Client: How does a binder grip a surface where aromatic and aliphatic side chains lie among lysines and arginines? My target is the group-specific protein from Planococcaceae.

Target sequence: MGQLLQLNEAQLEGMIREELRQRLNHLEHRHTFWDLPELERQTCMSRSFILDQFFYDDRFKKIRFKIGAKWYMPAKETEEFLLTWLRERQER

Starting minibinder: SSNLSDAELAQFIESLIALGIQLADFLESQGLDPEKNPTYQRLQQLIKELMAELIRRQGGAAAADDEDAGVPDDEERRRRLRRNQ

Here is the predicted structure of the unmutated complex.
Amino acid sequence: MGQLLQLNEAQLEGMIREELRQRLNHLEHRHTFWDLPELERQTCMSRSFILDQFFYDDRFKKIRFKIGAKWYMPAKETEEFLLTWLRERQER
Amino acid sequence: SSNLSDAELAQFIESLIALGIQLADFLESQGLDPEKNPTYQRLQQLIKELMAELIRRQGGAAAADDEDAGVPDDEERRRRLRRNQ
Repeated sequence: MGQLLQLNEAQLEGMIREELRQRLNHLEHRHTFWDLPELERQTCMSRSFILDQFFYDDRFKKIRFKIGAKWYMPAKETEEFLLTWLRERQER
Repeated sequence: SSNLSDAELAQFIESLIALGIQLADFLESQGLDPEKNPTYQRLQQLIKELMAELIRRQGGAAAADDEDAGVPDDEERRRRLRRNQ
């Protein structure tokens, strides 16, 4: 359609915000606490990568809990840890 | 014990985890090992018990899943590394 030139900036911003909100809403269907398979899904990291790189980090062990045969961790604190950990990795 | 909703229980657990991080950070600043501190041990155990209850409420117990089987805790990992086979 050759009508995109008729959209003003506010209308375009509104369309982008609505599309972003809908994508975030689909992503926000996440559990308050993750198990290890969910951590793999949320981060797109393999189990071996997780175990080798950060599972045993002293900061992460404060927020992971073994319950029965499974490991659990809070989604929010895990995301916060990972953002810090990734930043450190980029800085060498 | 009180009849917390799932959301209230999850929030309470989050608050306990935040408190545990603060306690662990303080102990480490004093050169102490949090895992040997009785208060920290009790807090960690309470968190585990409450998380188990929340998981039970959400139906997680019915599919007793072994997907994490063989993922060692810190103590077992250190033993494996020291033994070298």

Consultant: It has to cover the greasy patches while accommodating the charges around them. Here the binder's first two helices lie across target F33, I63, F65, I67 and Y72, while an acidic loop runs past target R47 and W71 into a third helix. All structures and binding effects are computed estimates, untested by experiment. Each round is compared with the reference, the best design so far.

Client: The first round is G70D, at a binder loop glycine with no lasting hold on the target. What happens?

Consultant: It is predicted to improve binding and becomes the reference. The aspartate forms a salt bridge with target R47, which probably outweighs the loss of contact between binder E67 and target P37.

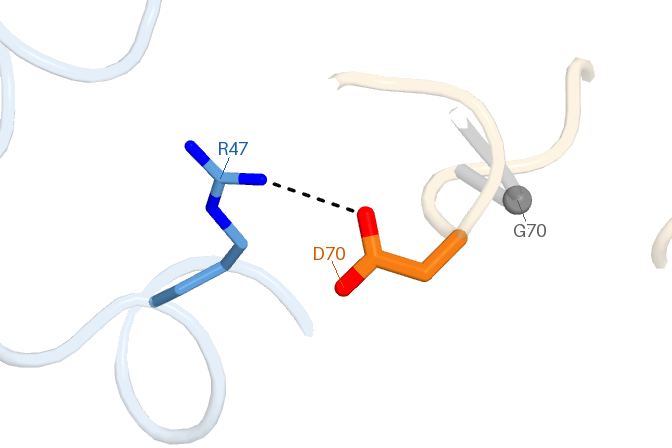
G70D near target R47, with the old side chain in gray, the new in orange and target residues in blue. The close-ups each come from a single predicted structure, whose polar contacts are dashed; the text goes by what most predictions agree on, which may be fewer bonds.

Client: What about I55T? That isoleucine, in helix 2, rests against target I67 and Y72.

Consultant: It underperforms in silico. Threonine only grazes those residues, and new contacts between helix 1 and target T32 and F33 do not compensate. The smaller, more polar side chain probably covers this hydrophobic patch poorly.

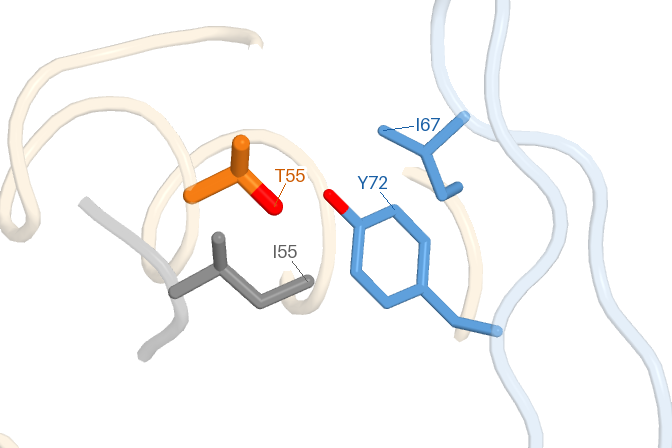
I55T beside target I67 and Y72.

Client: Binder P72, in the loop, hydrogen-bonds to target Y56 through its backbone. How does P72V fare?

Consultant: Predicted binding is about the same, so proline stays. Valine loses that bond and only brushes target F55, Y56 and W71, suggesting the bond is not decisive.

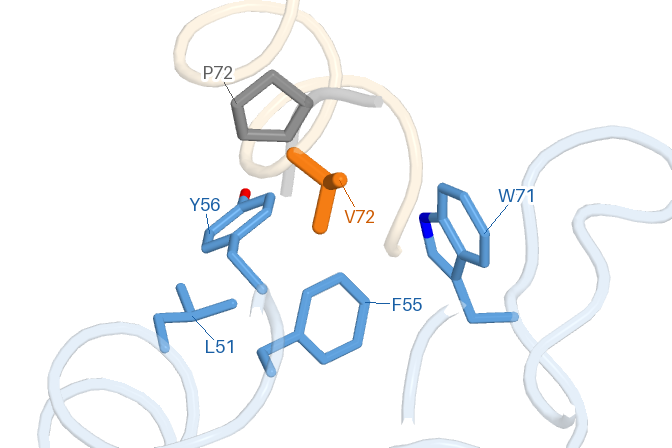
P72V with target L51, F55, Y56 and W71.

Client: And D73F, where the loop aspartate lies against target W71?

Consultant: It comes out level in silico and is not kept. Phenylalanine touches target K66 and W71, and the binder settles differently. Binder R78 gains a salt bridge to target D52 while binder D74 loses one to target K61, among other exchanges that may cancel out.

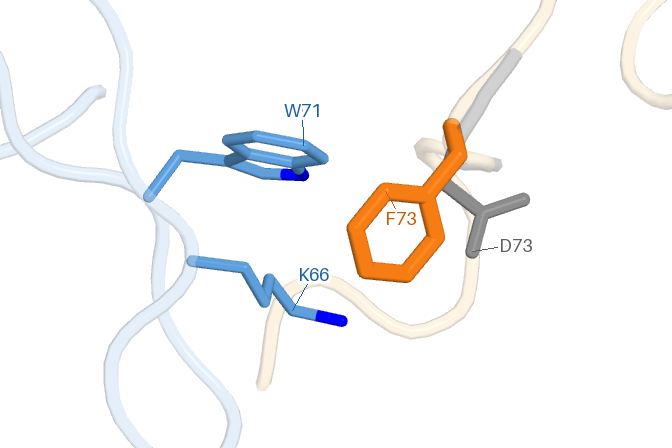
D73F with target K66 and W71, the old binder overlaid on the new pose.

Client: Next is M51V/V71M. M51, in helix 2, contacts target F33, F65, I67 and Y72. The loop's V71 contacts target L51, F55 and W71, with a backbone hydrogen bond to W71.

Consultant: The pair is predicted to bind worse. Valine at 51 no longer reaches target F65. Methionine at 71 keeps the backbone bond but trades packing against target W71 for L36 and I50. Either loss of aromatic contact could be responsible.

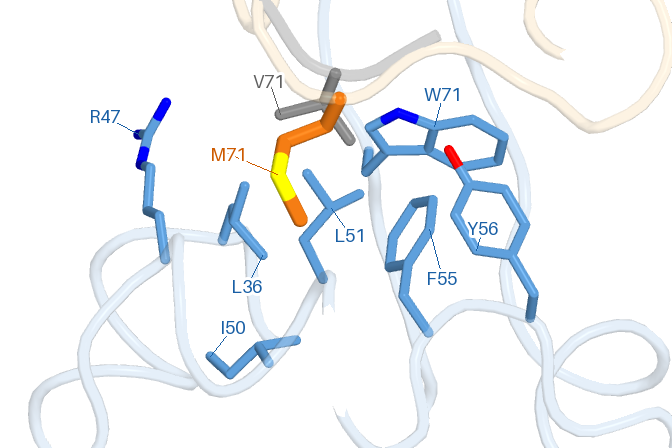
V71M among target L36, R47, I50, L51, F55, Y56 and W71.

Client: R77L replaces a helix 3 arginine that leans on target Y56. Does it matter?

Consultant: Hardly, by the predictions, and arginine stays. Leucine touches the same tyrosine, so that contact apparently needs no charge.

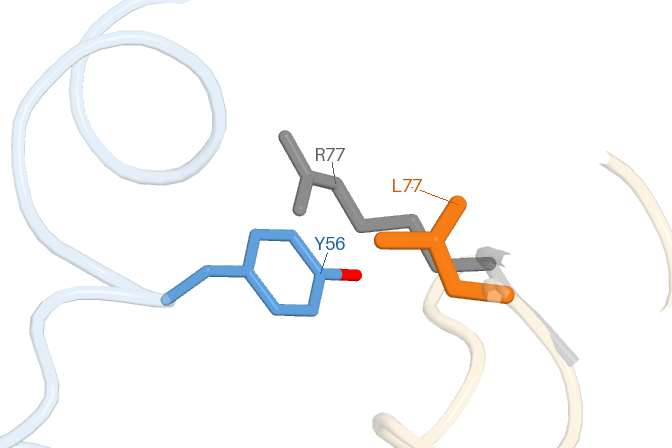
R77L beside target Y56.

Client: What does P72L do, given the proline's backbone bond to target Y56?

Consultant: It leaves predicted binding essentially unchanged. The bond survives, while the salt bridge from binder D74 to target K61 disappears at no evident cost.

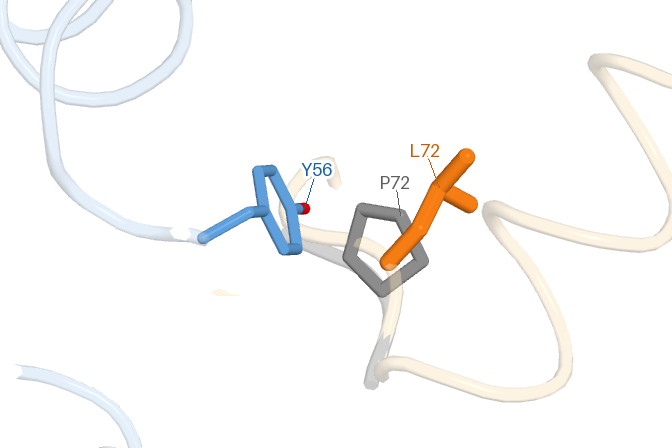
P72L beside target Y56.

Client: And P72I, at that same proline?

Consultant: It also ties in silico, so neither replaces proline. The bond to target Y56 remains, although binder V71 loses its backbone bond to target W71, binder D73 leaves that tryptophan, and the bridge from binder D74 to target K61 opens. The contacts do not explain why this costs so little.

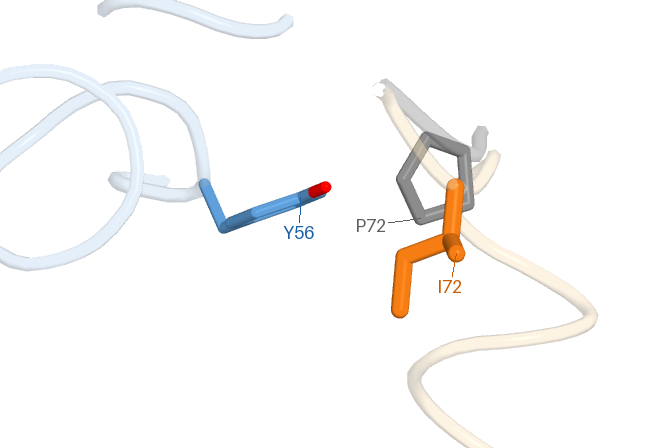
P72I beside target Y56.

Client: D65K reverses a charge in the binder loop. In the reference, that aspartate has no consistent partner.

Consultant: No real change is predicted, and it is not adopted. Lysine finds no partner either. The starting model paired this aspartate with target K70, but that pairing looks dispensable.

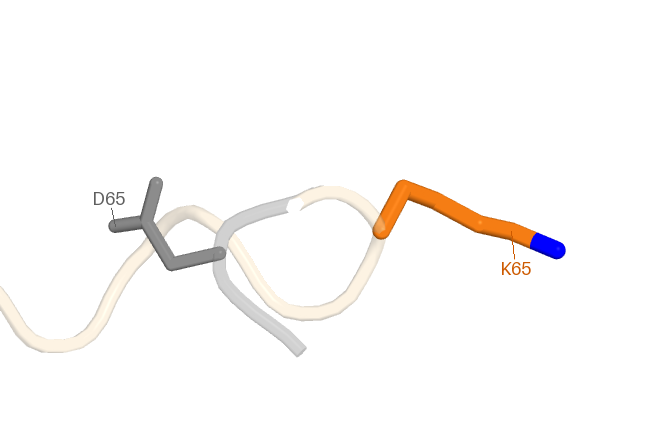
D65K, the old binder overlaid on the new pose, with no target residue close enough to draw.

Client: What about I55T/P72E, changing both the isoleucine on target I67 and Y72 and the proline bonded to target Y56?

Consultant: It underperforms in silico by a large margin. Threonine again scarcely reaches its patch, while glutamate keeps the backbone bond. Binder M51 loses target F65, binder V71 its bond to target W71, and binder D74 its bridge to target K61. Since I55T alone costs less, glutamate may add to the damage, though possibly only in this combination.

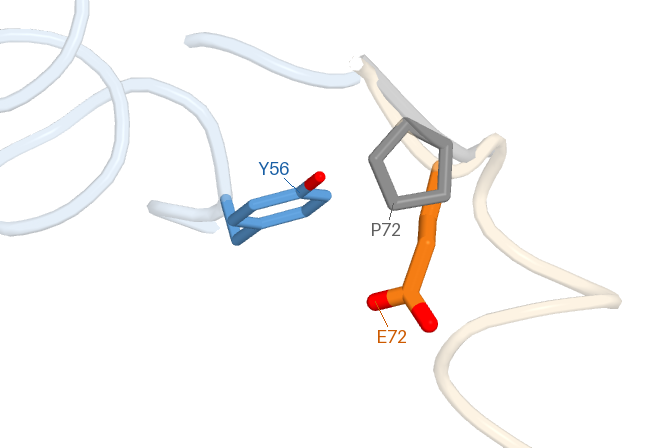
P72E beside target Y56.

Client: Binder Q44, in helix 2, sits against target F65. How does Q44R do?

Consultant: This substitution is predicted to bind better and joins G70D in the reference. Arginine keeps the F65 contact and hydrogen-bonds to the backbone of target K61, K62 and R64, though binder I17 loses touch with target I63. Its long side chain probably delivers donors to backbone carbonyls, which can accept them even in a positively charged stretch.

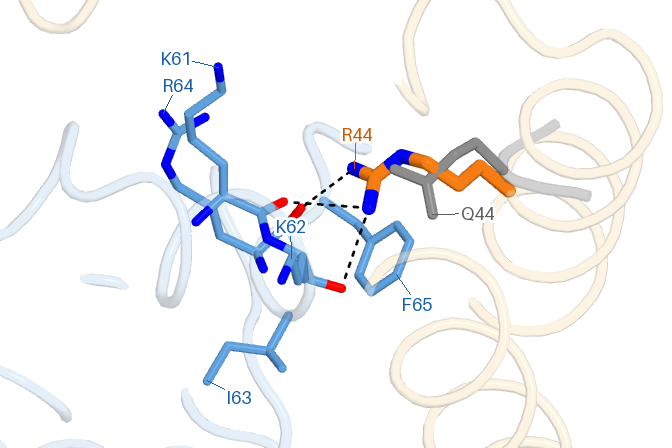
Q44R with target K61, K62, I63, R64 and F65.

Client: Now A7Q/I55E. A7, in helix 1, makes a backbone hydrogen bond to target H29, and I55 covers target I67 and Y72.

Consultant: Together they are predicted to impair binding. Glutamine has no stable contact, and glutamate exchanges hydrophobic packing for a hydrogen bond to target Y72. That fits a preference for a nonpolar residue at 55, but the lost H29 bond may contribute too.

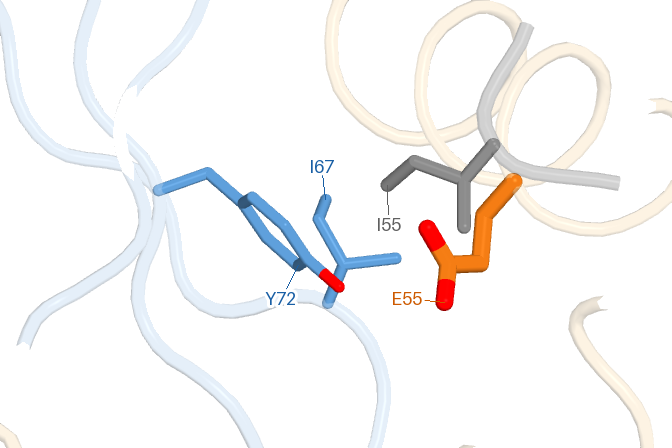
I55E beside target I67 and Y72.

Client: Binder A10, in helix 1, only skims target T32 and F33. What comes of A10S?

Consultant: It is neutral in silico, so alanine stays. Serine is just as peripheral, and its hydroxyl finds no apparent use.

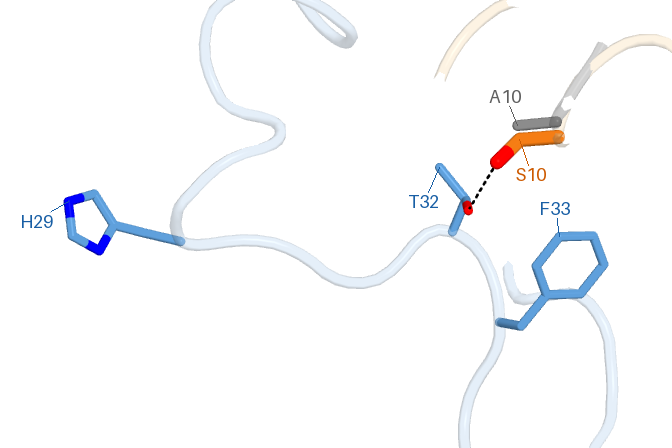
A10S near target H29, T32 and F33.

Client: And E67M, where the loop glutamate touches target A69?

Consultant: The prediction barely moves, and glutamate is retained. Methionine makes the same contact, and binder D66 gains a backbone bond to target K70. Charge seems unimportant at this position.

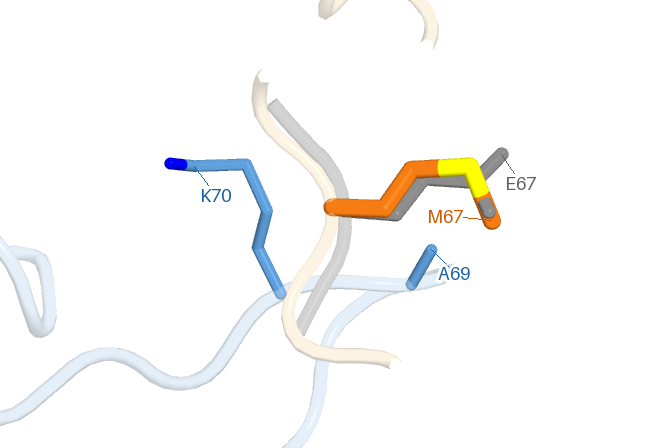
E67M near target A69 and K70.

Client: I47V trims a helix 2 isoleucine that contacts target F65. What is the result?

Consultant: The two are predicted to bind about equally, and the reference stands. Valine still reaches F65, so the missing carbon seems expendable.

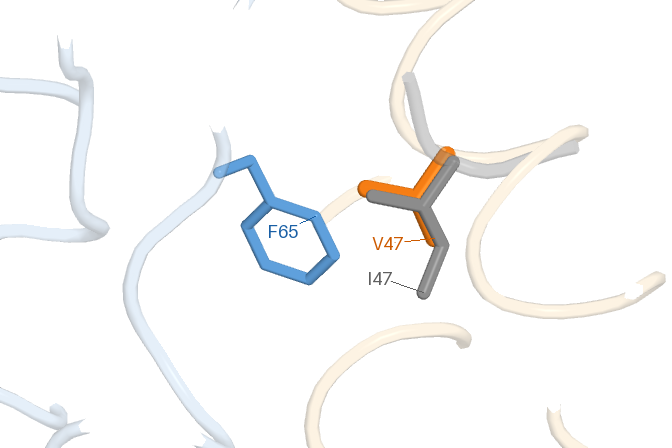
I47V beside target F65.

Client: What about R44N? The arginine lies on target F65 and bonds to the backbone of target K61, K62 and R64.

Consultant: It is predicted to bind worse, so arginine stays. Asparagine loses those bonds and hardly meets F65. It is polar too, but probably too short, which supports the idea that reach matters here.

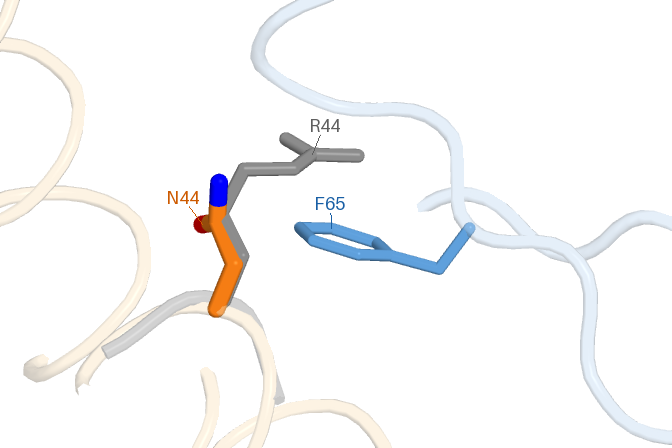
R44N near target F65, the old binder overlaid on the new pose.

Client: Then E14L/E35D. E14, in helix 1, touches target T32 and F33 and sits near the negative charge of target E77. E35, in a loop, forms a salt bridge with target K61.

Consultant: The pair outperforms the reference in silico and is kept. Leucine holds the T32 and F33 contacts without the repulsion, and aspartate preserves the bridge. Binder R44 loses its bond to target K62, and binder D74 its bridge to target K61. Relief of repulsion is a plausible cause, but neither substitution appears alone, so neither can take the credit.

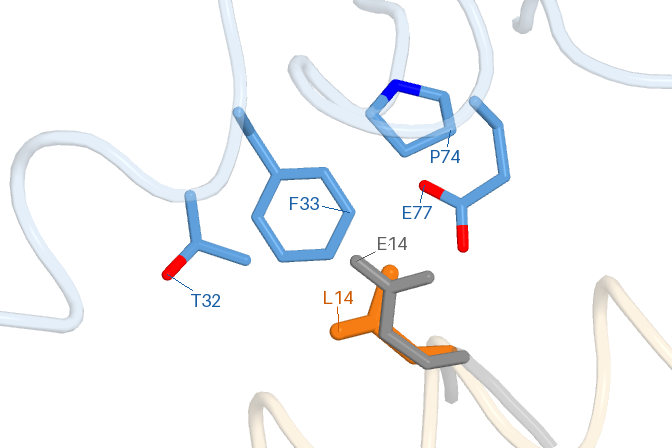
E14L with target T32, F33, P74 and E77.

Client: Which design is best overall?

Consultant: The one carrying E14L/E35D/Q44R/G70D. It is predicted to bind far better than the start, with a confidently modelled interface.

Final sequence: SSNLSDAELAQFILSLIALGIQLADFLESQGLDPDKNPTYQRLRQLIKELMAELIRRQGGAAAADDEDADVPDDEERRRRLRRNQ

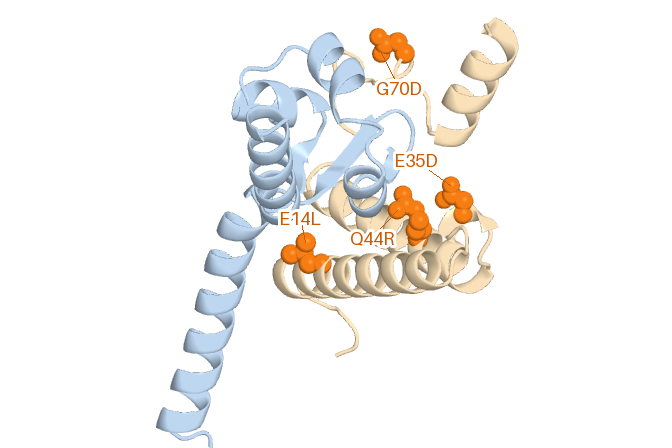
The final complex, with the target in pale blue, the binder in pale orange and side chains that differ from the start as orange spheres.

Client: So what does this target want from a binder?

Consultant: The predictions favor a hydrophobic core with well-placed polar anchors. Binder I13, L14, I17, I21, I47, M51, L54 and I55 cover target F33, I63, F65, I67, Y72 and P74, while binder V71 sits among target L36, L51, F55 and W71. Position 44 favors arginine, long enough to reach the target backbone around K61 and R64.

Acids suit the target's basic residues: binder D68 and D70 pair with R47, D25 and E28 with K62, D35 with K61, and D74 with R64. Of these, only D70 is shown alone to improve predicted binding. Binder positions 10, 47, 65, 67, 73 and 77 tolerate the single substitutions tried, and 72 accepts aliphatic side chains.

The predictions argue against a small or polar residue at binder position 55 and a short one at 44. More tentatively, since the evidence comes from paired substitutions, they discourage M51V/V71M, glutamate at 72, and an acid at 14 facing target E77.